# Shaping a helical minibinder against a DUF3303 protein

The surface this binder covers on its target, a bacterial DUF3303 domain-containing protein, combines hydrophobic strand residues, a helix rich in charged side chains, nearby loops and a short helix near the C terminus. The 82-residue binder lays two helices and their connecting loop across it. Every structure and effect described here is predicted, and none is measured.

Target sequence: MTILLTIFLKHDQTKSLGEINKHLEKTGFWKKFPPAGTEVVSWYVMMGIGQVVTLKVPPEKLRDVNLAIEENAWGAFKTEFYATYDFKPIWESTYKK

Starting binder sequence: GKKKKAALKDALEEIKAILYAVSRAENDNDSSPYYSPSFNKSLKAMRKEAKKNKAIVLKLLKEEEEEEEEEEEEEEEEHHHH

This is the structural model for those sequences.
């Protein structure tokens, strides 16, 4: 059993991209996130804002996802989490022509 | 219809899984030497929104089931012409 978790990795507007990239390299964020046991569903760059990633997360890994972000991305990204469910099948069955 | 009802049931199961995952993560966070107040705040917000969305989906399922009952009653009335 997994849930969909949508994570916003927004650029800290007080820092340059160079500073952000140096922080992420120093902490090893890209090697530690997403944690083992999760699956990337989608990952997009929102040009001018940051990145958005949706993961399939087993319930027992939800804390590990947060830890990977707090320990390795804070100081470079401003982060938000949202629980997600797939609206596409509802839209297709109810509204789409 | 069948597709709409199935899609709503799938969404309901996903929302139930979210509520379970939130409760699990709260226990893990509370019992950890590395407690995160920010994570706790995010979990509370997730629970609040999941409960709100669960109520919406349950209402839509009830309405869909009522439409099916009305359609079945109309079909029975058509078959009872003498």
């Amino acid at each position: 059993m997994t849930i969909l978790l949508t994570i916003f990795l927004k650029h800290d507007q007080t820092k340059s991209l160079g500073e952000i990239n140096k922080h992420l390299e120093k902490t090893g964020f890209w090697k530690k996130f997403p944690p083992a046991g999760t699956e990337v569903v989608s990952w997009y760059v929102m040009m001018g804002i940051g990145q958005v990633v949706t993961l399939k997360v087993p319930p027992e890994k939800l804390r590990d996802v947060n830890l990977a972000i707090e320990e390795n991305a804070w100081g470079a990204f401003k982060t938000e989490f949202y629980a997600t469910y797939d609206f596409k099948p509802i839209w297709e069955s109810t509204y789409k022509k | 219809g069948k597709k709409k009802k199935a899609a709503l049931k799938d969404a309901l199961e996903e929302i139930k899984a979210i509520l379970y995952a939130v409760s699990r993560a709260e226990n893990d966070n509370d019992s950890s030497p590395y407690y995160s107040p920010s994570f706790n705040k995010s979990l509370k917000a997730m629970r609040k929104e999941a409960k709100k969305n669960k109520a919406i989906v349950l209402k839509l399922l009830k309405e869909e089931e009522e439409e099916e009952e009305e359609e079945e009653e109309e079909e029975e009335e058509e078959h009872h012409h003498h």

All changes are in the binder. Each variant is made from the running best, initially the starting design, and compared with it.

## The first helix and its neighbours

The first variant changes K to H at position 4 and A to F at position 21, and is predicted to bind far more weakly. No reliable bound structure emerges. Binder K4 originally touches target T94, while A21 nestles against target I3 and P59, where a phenyl ring may not fit.

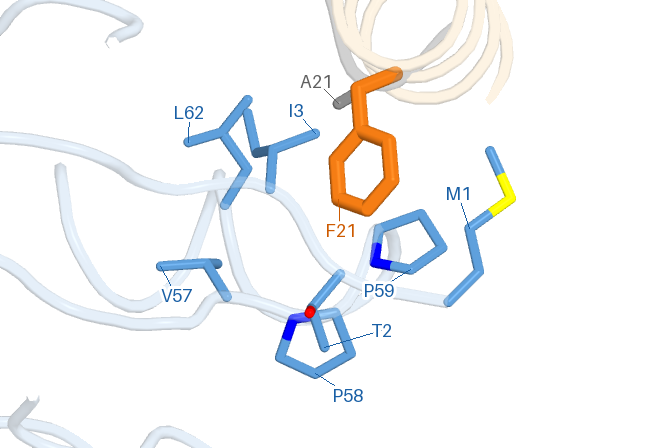
A to F at position 21 near target I3, P59 and L62, with the old side chain gray, the new one orange and target residues blue. Only one of the repeated predictions is pictured each time, with dashes for its possible hydrogen bonds; the description keeps to bonds found in a majority of the models.

Changing A to S at position 11 and A to Q at position 25 is expected to reduce affinity. Serine keeps the contact with target Y85. Glutamine still touches target L62 and adds hydrogen bonds to the backbone of P59, E60 and R63. However, binder D28 and S32 lose their contacts with that arginine, so the new bonds may merely displace existing interactions.

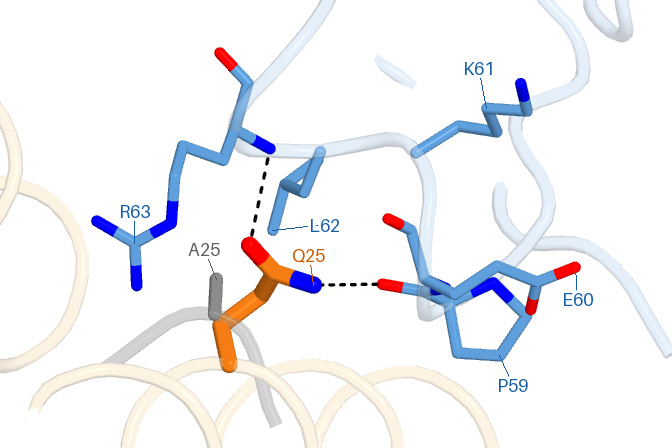
A to Q at position 25, beside target P59, E60, L62 and R63.

D to K at position 28, with M to I at position 46, is predicted to destabilize the complex severely. Lysine stays against target R63 and bonds to the E60 backbone, but puts a positive charge beside arginine. On the second helix, the branched isoleucine touches target F81, whereas methionine reached A83.

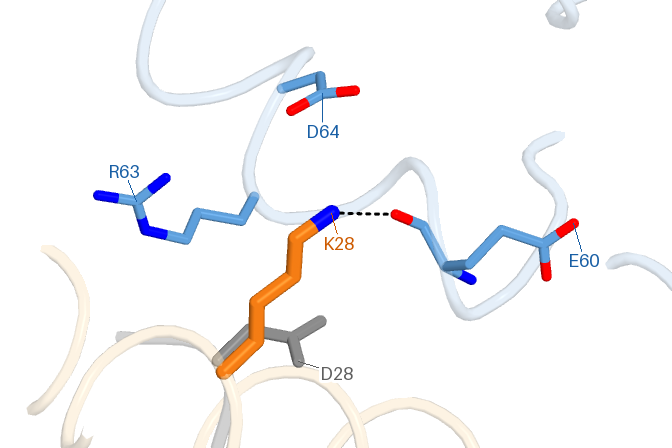
D to K at position 28, near target E60 and R63.

With A to L at position 7 and Y to F at position 34, the binder is predicted to bind worse. Leucine keeps target I90 but loses P89, and binder L8, A11 and E14 lose their contacts, suggesting that the added bulk shifts the helix. Loop position 34 only grazes target R63 with either ring.

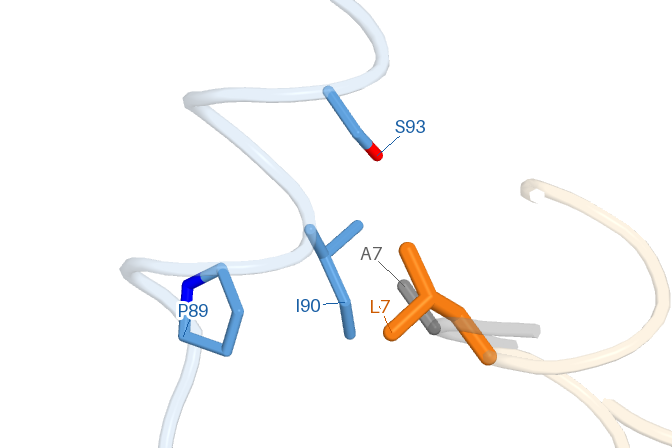
A to L at position 7, beside target P89 and I90.

Pairing K to Q at position 4 with D to K at position 28 is expected to reduce affinity. Glutamine preserves the contact with target T94, and lysine again sits by target R63. The loss is smaller than with the earlier pairing, hinting that isoleucine at position 46 carries a cost of its own.

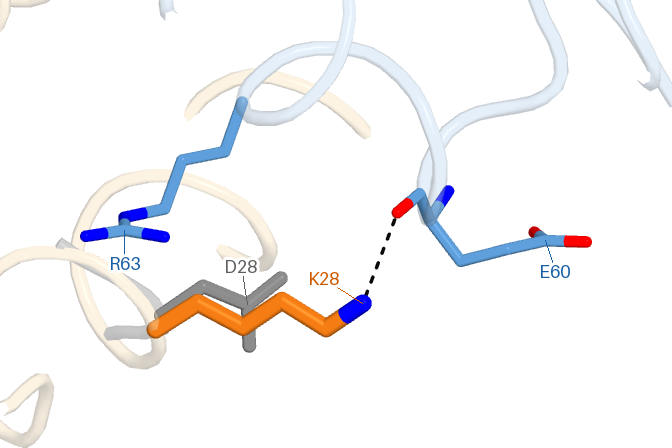
D to K at position 28, with target E60 and R63.

E to A at position 14 and S to K at position 38 leave predicted affinity about the same. Alanine largely gives up the contact with target Y85, while lysine, like serine, rests against target W74. Binder N29 and Y34 gain hydrogen bonds to target R63, which may compensate.

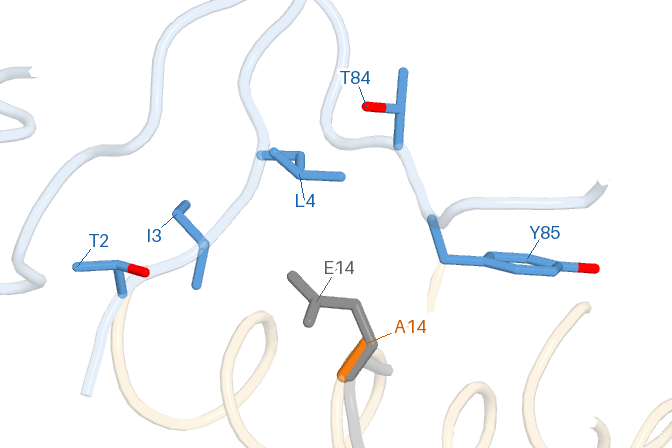
E to A at position 14, near target T84 and Y85.

The variant with Y to M at position 20 and Y to I at position 34 is predicted to bind more weakly. The flat ring at position 20 spans target M1 and P59, but methionine reaches only M1. Position 34 gains a backbone hydrogen bond to target R63, apparently too little to offset this and other lost contacts.

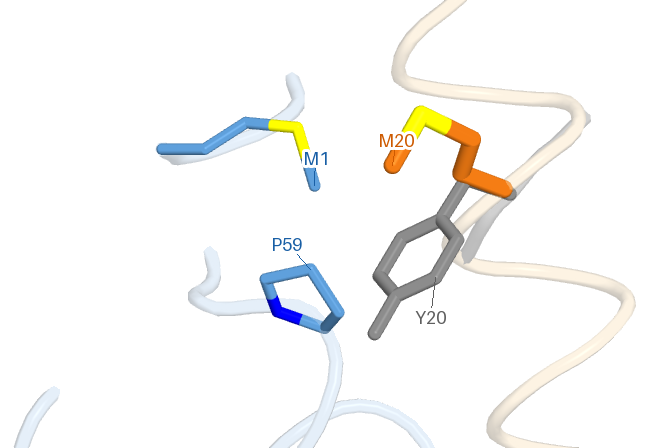
Y to M at position 20, beside target M1 and P59.

A to W at position 21, alongside R to K at position 24, is expected to reduce affinity sharply. The binder finds no dependable placement. Arginine had rested against target E60, and lysine retains its charge, so the likelier cause is tryptophan crowding target I3 and P59.

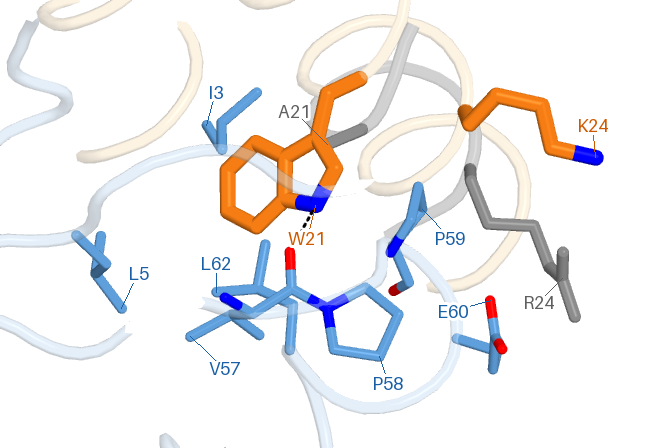
A to W at position 21 and R to K at position 24, near target I3, P59 and E60.

## The central patch and its flanks

Changing S to K at position 42 and E to A at position 70 has no clear effect on predicted binding. Lysine touches target F81, as serine does. Binder position 70, far along the second helix, makes no lasting target contact in either form.

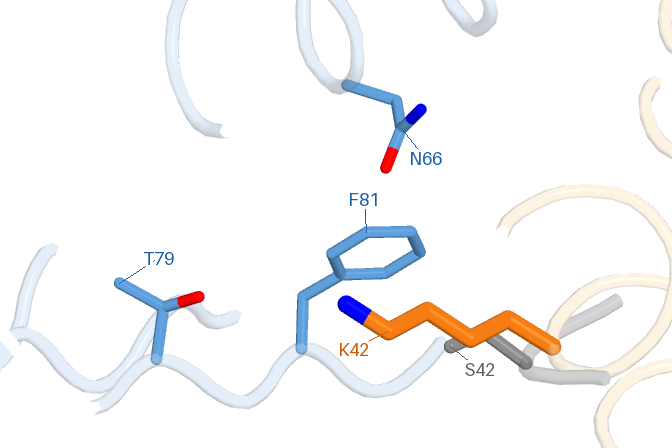
S to K at position 42, near target N66, T79 and F81.

A to W at position 25 and N to L at position 53 are predicted to destabilize the complex greatly. No trustworthy binding mode remains. Tryptophan may be too large for alanine's place against target L62, and leucine cannot reproduce asparagine's hydrogen bond to target Y85. Either could be responsible.

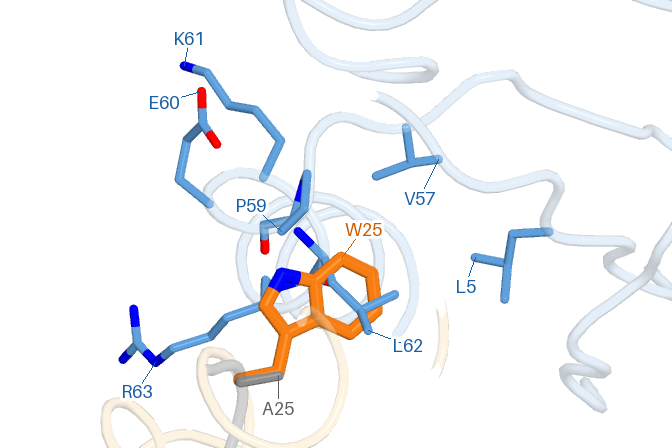
A to W at position 25, overlaid on the earlier design's pose near target P59, L62 and R63.

With K to T at position 4 and S to K at position 38, the binder is predicted to bind worse. Threonine replaces a simple contact with target T94 by hydrogen bonds to S93 and T94, and lysine keeps the contact with target W74. Binder D28 leaves target R63, but that also happens in neutral variants, so the contacts offer no clear explanation.

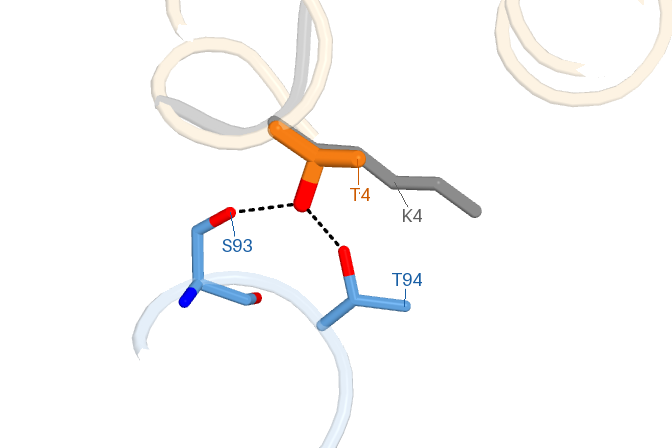
K to T at position 4, beside target S93 and T94.

E to Q at position 14, together with Y to K at position 34, is expected to enhance affinity. Glutamine stays against target Y85 and adds a hydrogen bond to the D86 backbone, plausibly because its amide can donate where glutamate cannot. Lysine makes no steady contact here, and binder N53 loses its hydrogen bond to Y85. The changes share the credit, and both carry forward in the new running best.

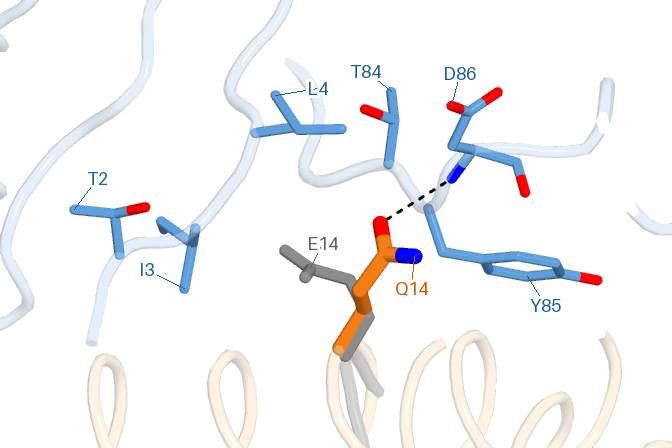
E to Q at position 14, near target Y85 and D86.

K to L at position 4 and F to Q at position 39 give a binder predicted to bind much more weakly. Leucine touches target S93 instead of T94. Phenylalanine bridges target L62, R63, N66 and F81, while glutamine keeps only N66, probably leaving a gap at the centre of the interface.

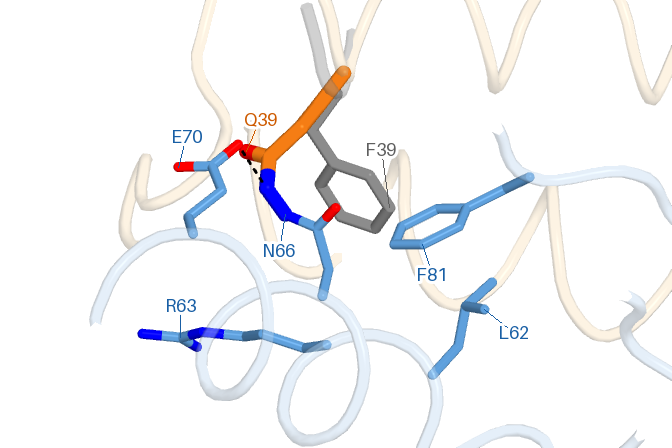
F to Q at position 39, among target L62, R63, N66 and F81.

Changing A to I at position 7 and F to E at position 39 is expected to reduce affinity markedly. Isoleucine retains target P89 and I90. Glutamate forms a salt bridge with target R63 and a hydrogen bond to N66, but loses L62 and F81 and approaches the like charge of target E70. Polar bonds seem a poor substitute for the ring's hydrophobic packing.

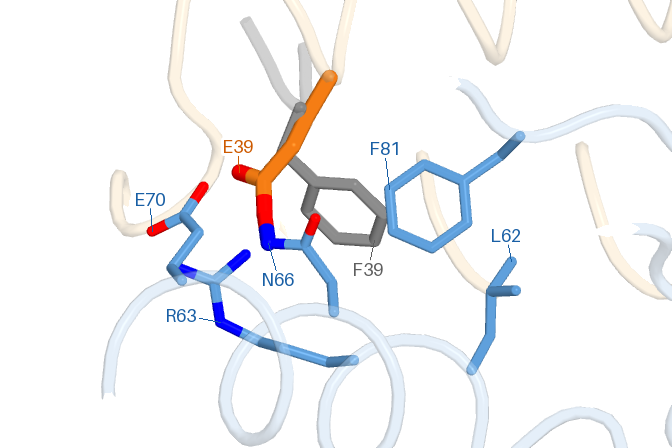
F to E at position 39, with target R63, N66, E70 and F81.

A to W at position 21, with Y to D at position 35, is predicted to bind far worse. The complex has no reliable structure. Removing the loop tyrosine that leans on target R63 may contribute, but a large ring at position 21 again accompanies a severe loss, pointing to limited room by target I3 and P59.

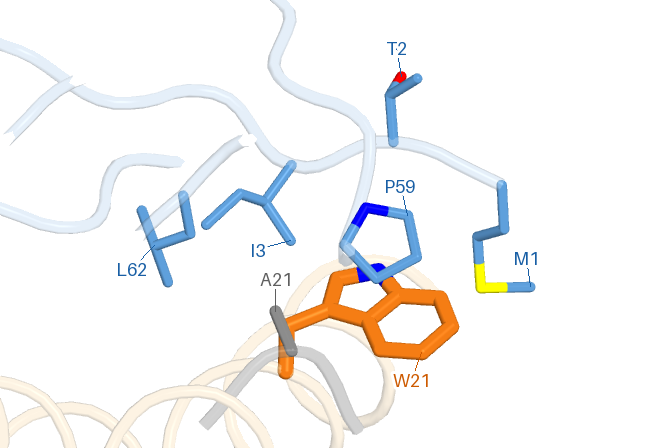
A to W at position 21, near target I3, P59 and L62.

## The rim of the interface

K to Y at position 4 and S to D at position 31 leave the predicted stability of the complex essentially unchanged. Tyrosine keeps target T94 and also reaches I90, with no evident benefit at this edge. Position 31 has no steady target contact before or after.

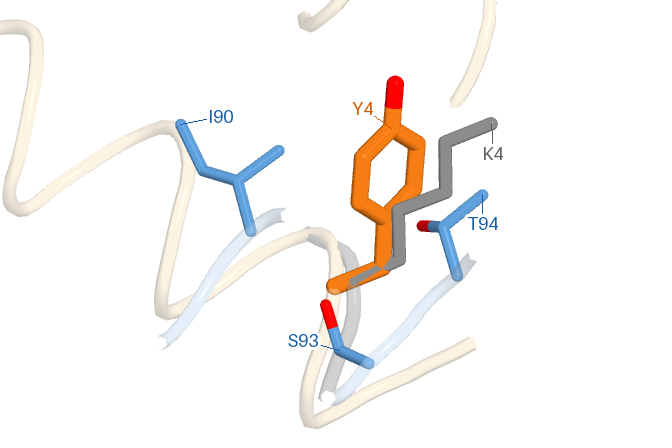
K to Y at position 4, beside target I90 and T94.

The variant with S to Y at position 38 and S to K at position 42 is predicted to bind more tightly. Tyrosine's broad ring lies against target E70 as well as W74. Lysine keeps target F81 and adds a hydrogen bond to its backbone, while binder N53 regains its bond to target Y85. The earlier neutral variant with this lysine hints that tyrosine matters, though neither change is isolated. Both join the running best.

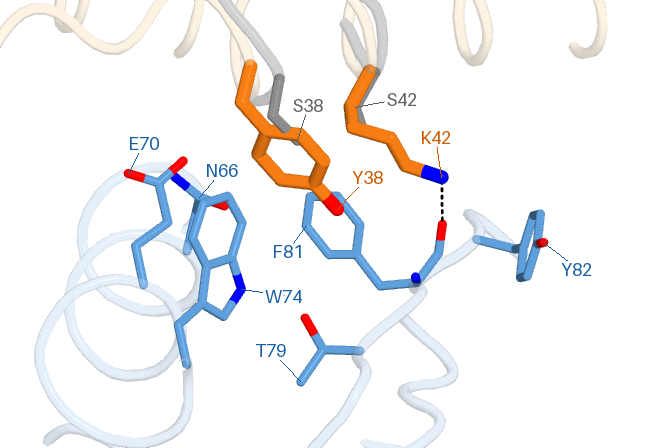
S to Y at position 38 and S to K at position 42, near target E70, W74 and F81.

Changing K to R at position 3 and E to S at position 71 makes little difference to expected affinity. Either basic residue only brushes target S93, and binder position 71 has no lasting contact with the target.

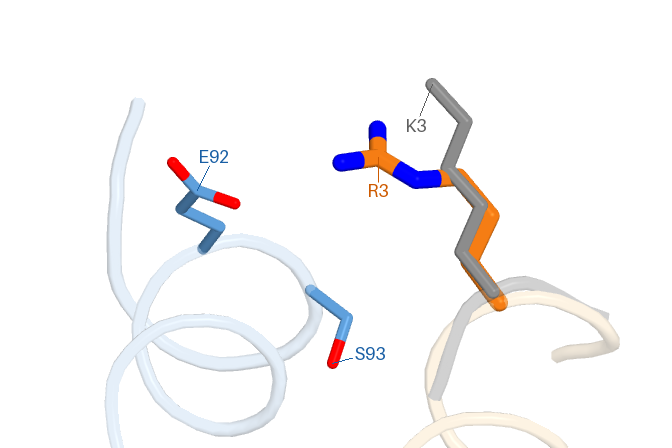
K to R at position 3, near target E92 and S93.

A to E at position 7 and D to E at position 28 are predicted to destabilize the complex. Position 7 still touches target P89 and I90, but now brings a charge to these nonpolar residues. The longer acid at position 28 only skims target E60 and R63, loosening aspartate's contact with R63. Binder Q14 also loses its hydrogen bond to target D86.

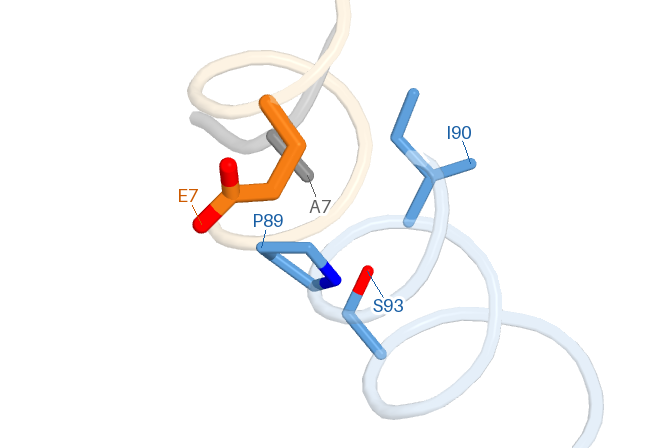
A to E at position 7, beside target P89 and I90.

## What this surface asks of a binder

The overall best design carries Q14, K34, Y38 and K42, and is predicted to bind better than the start, with a confidently modelled interface. In this model, binder K34 also touches target L67 and forms a salt bridge with target E71.

Final binder sequence: GKKKKAALKDALEQIKAILYAVSRAENDNDSSPKYSPYFNKKLKAMRKEAKKNKAIVLKLLKEEEEEEEEEEEEEEEEHHHH

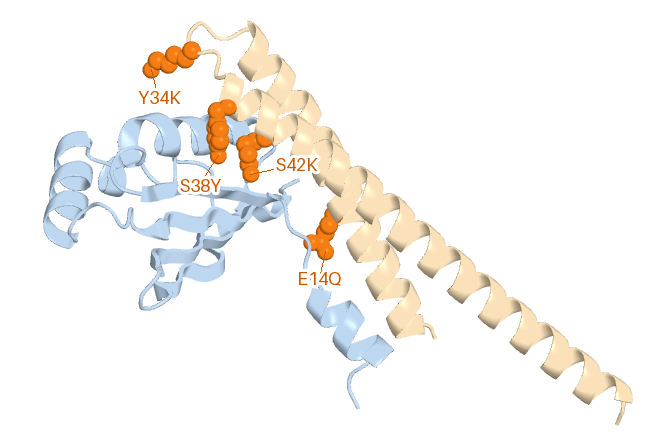
The final complex, with the target pale blue, the binder pale orange and side chains that differ from the start as orange spheres.

The predictions favor small side chains where the first helix lies close: alanine at position 7 against target P89 and I90, at 21 against I3 and P59, and at 25 against L62. They favor aromatic rings at position 39, between target L62 and F81, at 20, over M1 and P59, and at 38, beside W74. Hydrogen bond donors at positions 14 and 42 suit the target backbone at D86 and F81, and binder D28, M46 and N53 are best retained.

Since the changes come in pairs, these preferences are inferences. The predictions argue most strongly against large rings at position 21 and polar replacements at 39, and also disfavor lysine at 28. Added hydrogen bonds alone do not ensure tighter predicted binding, especially when they cost hydrophobic packing.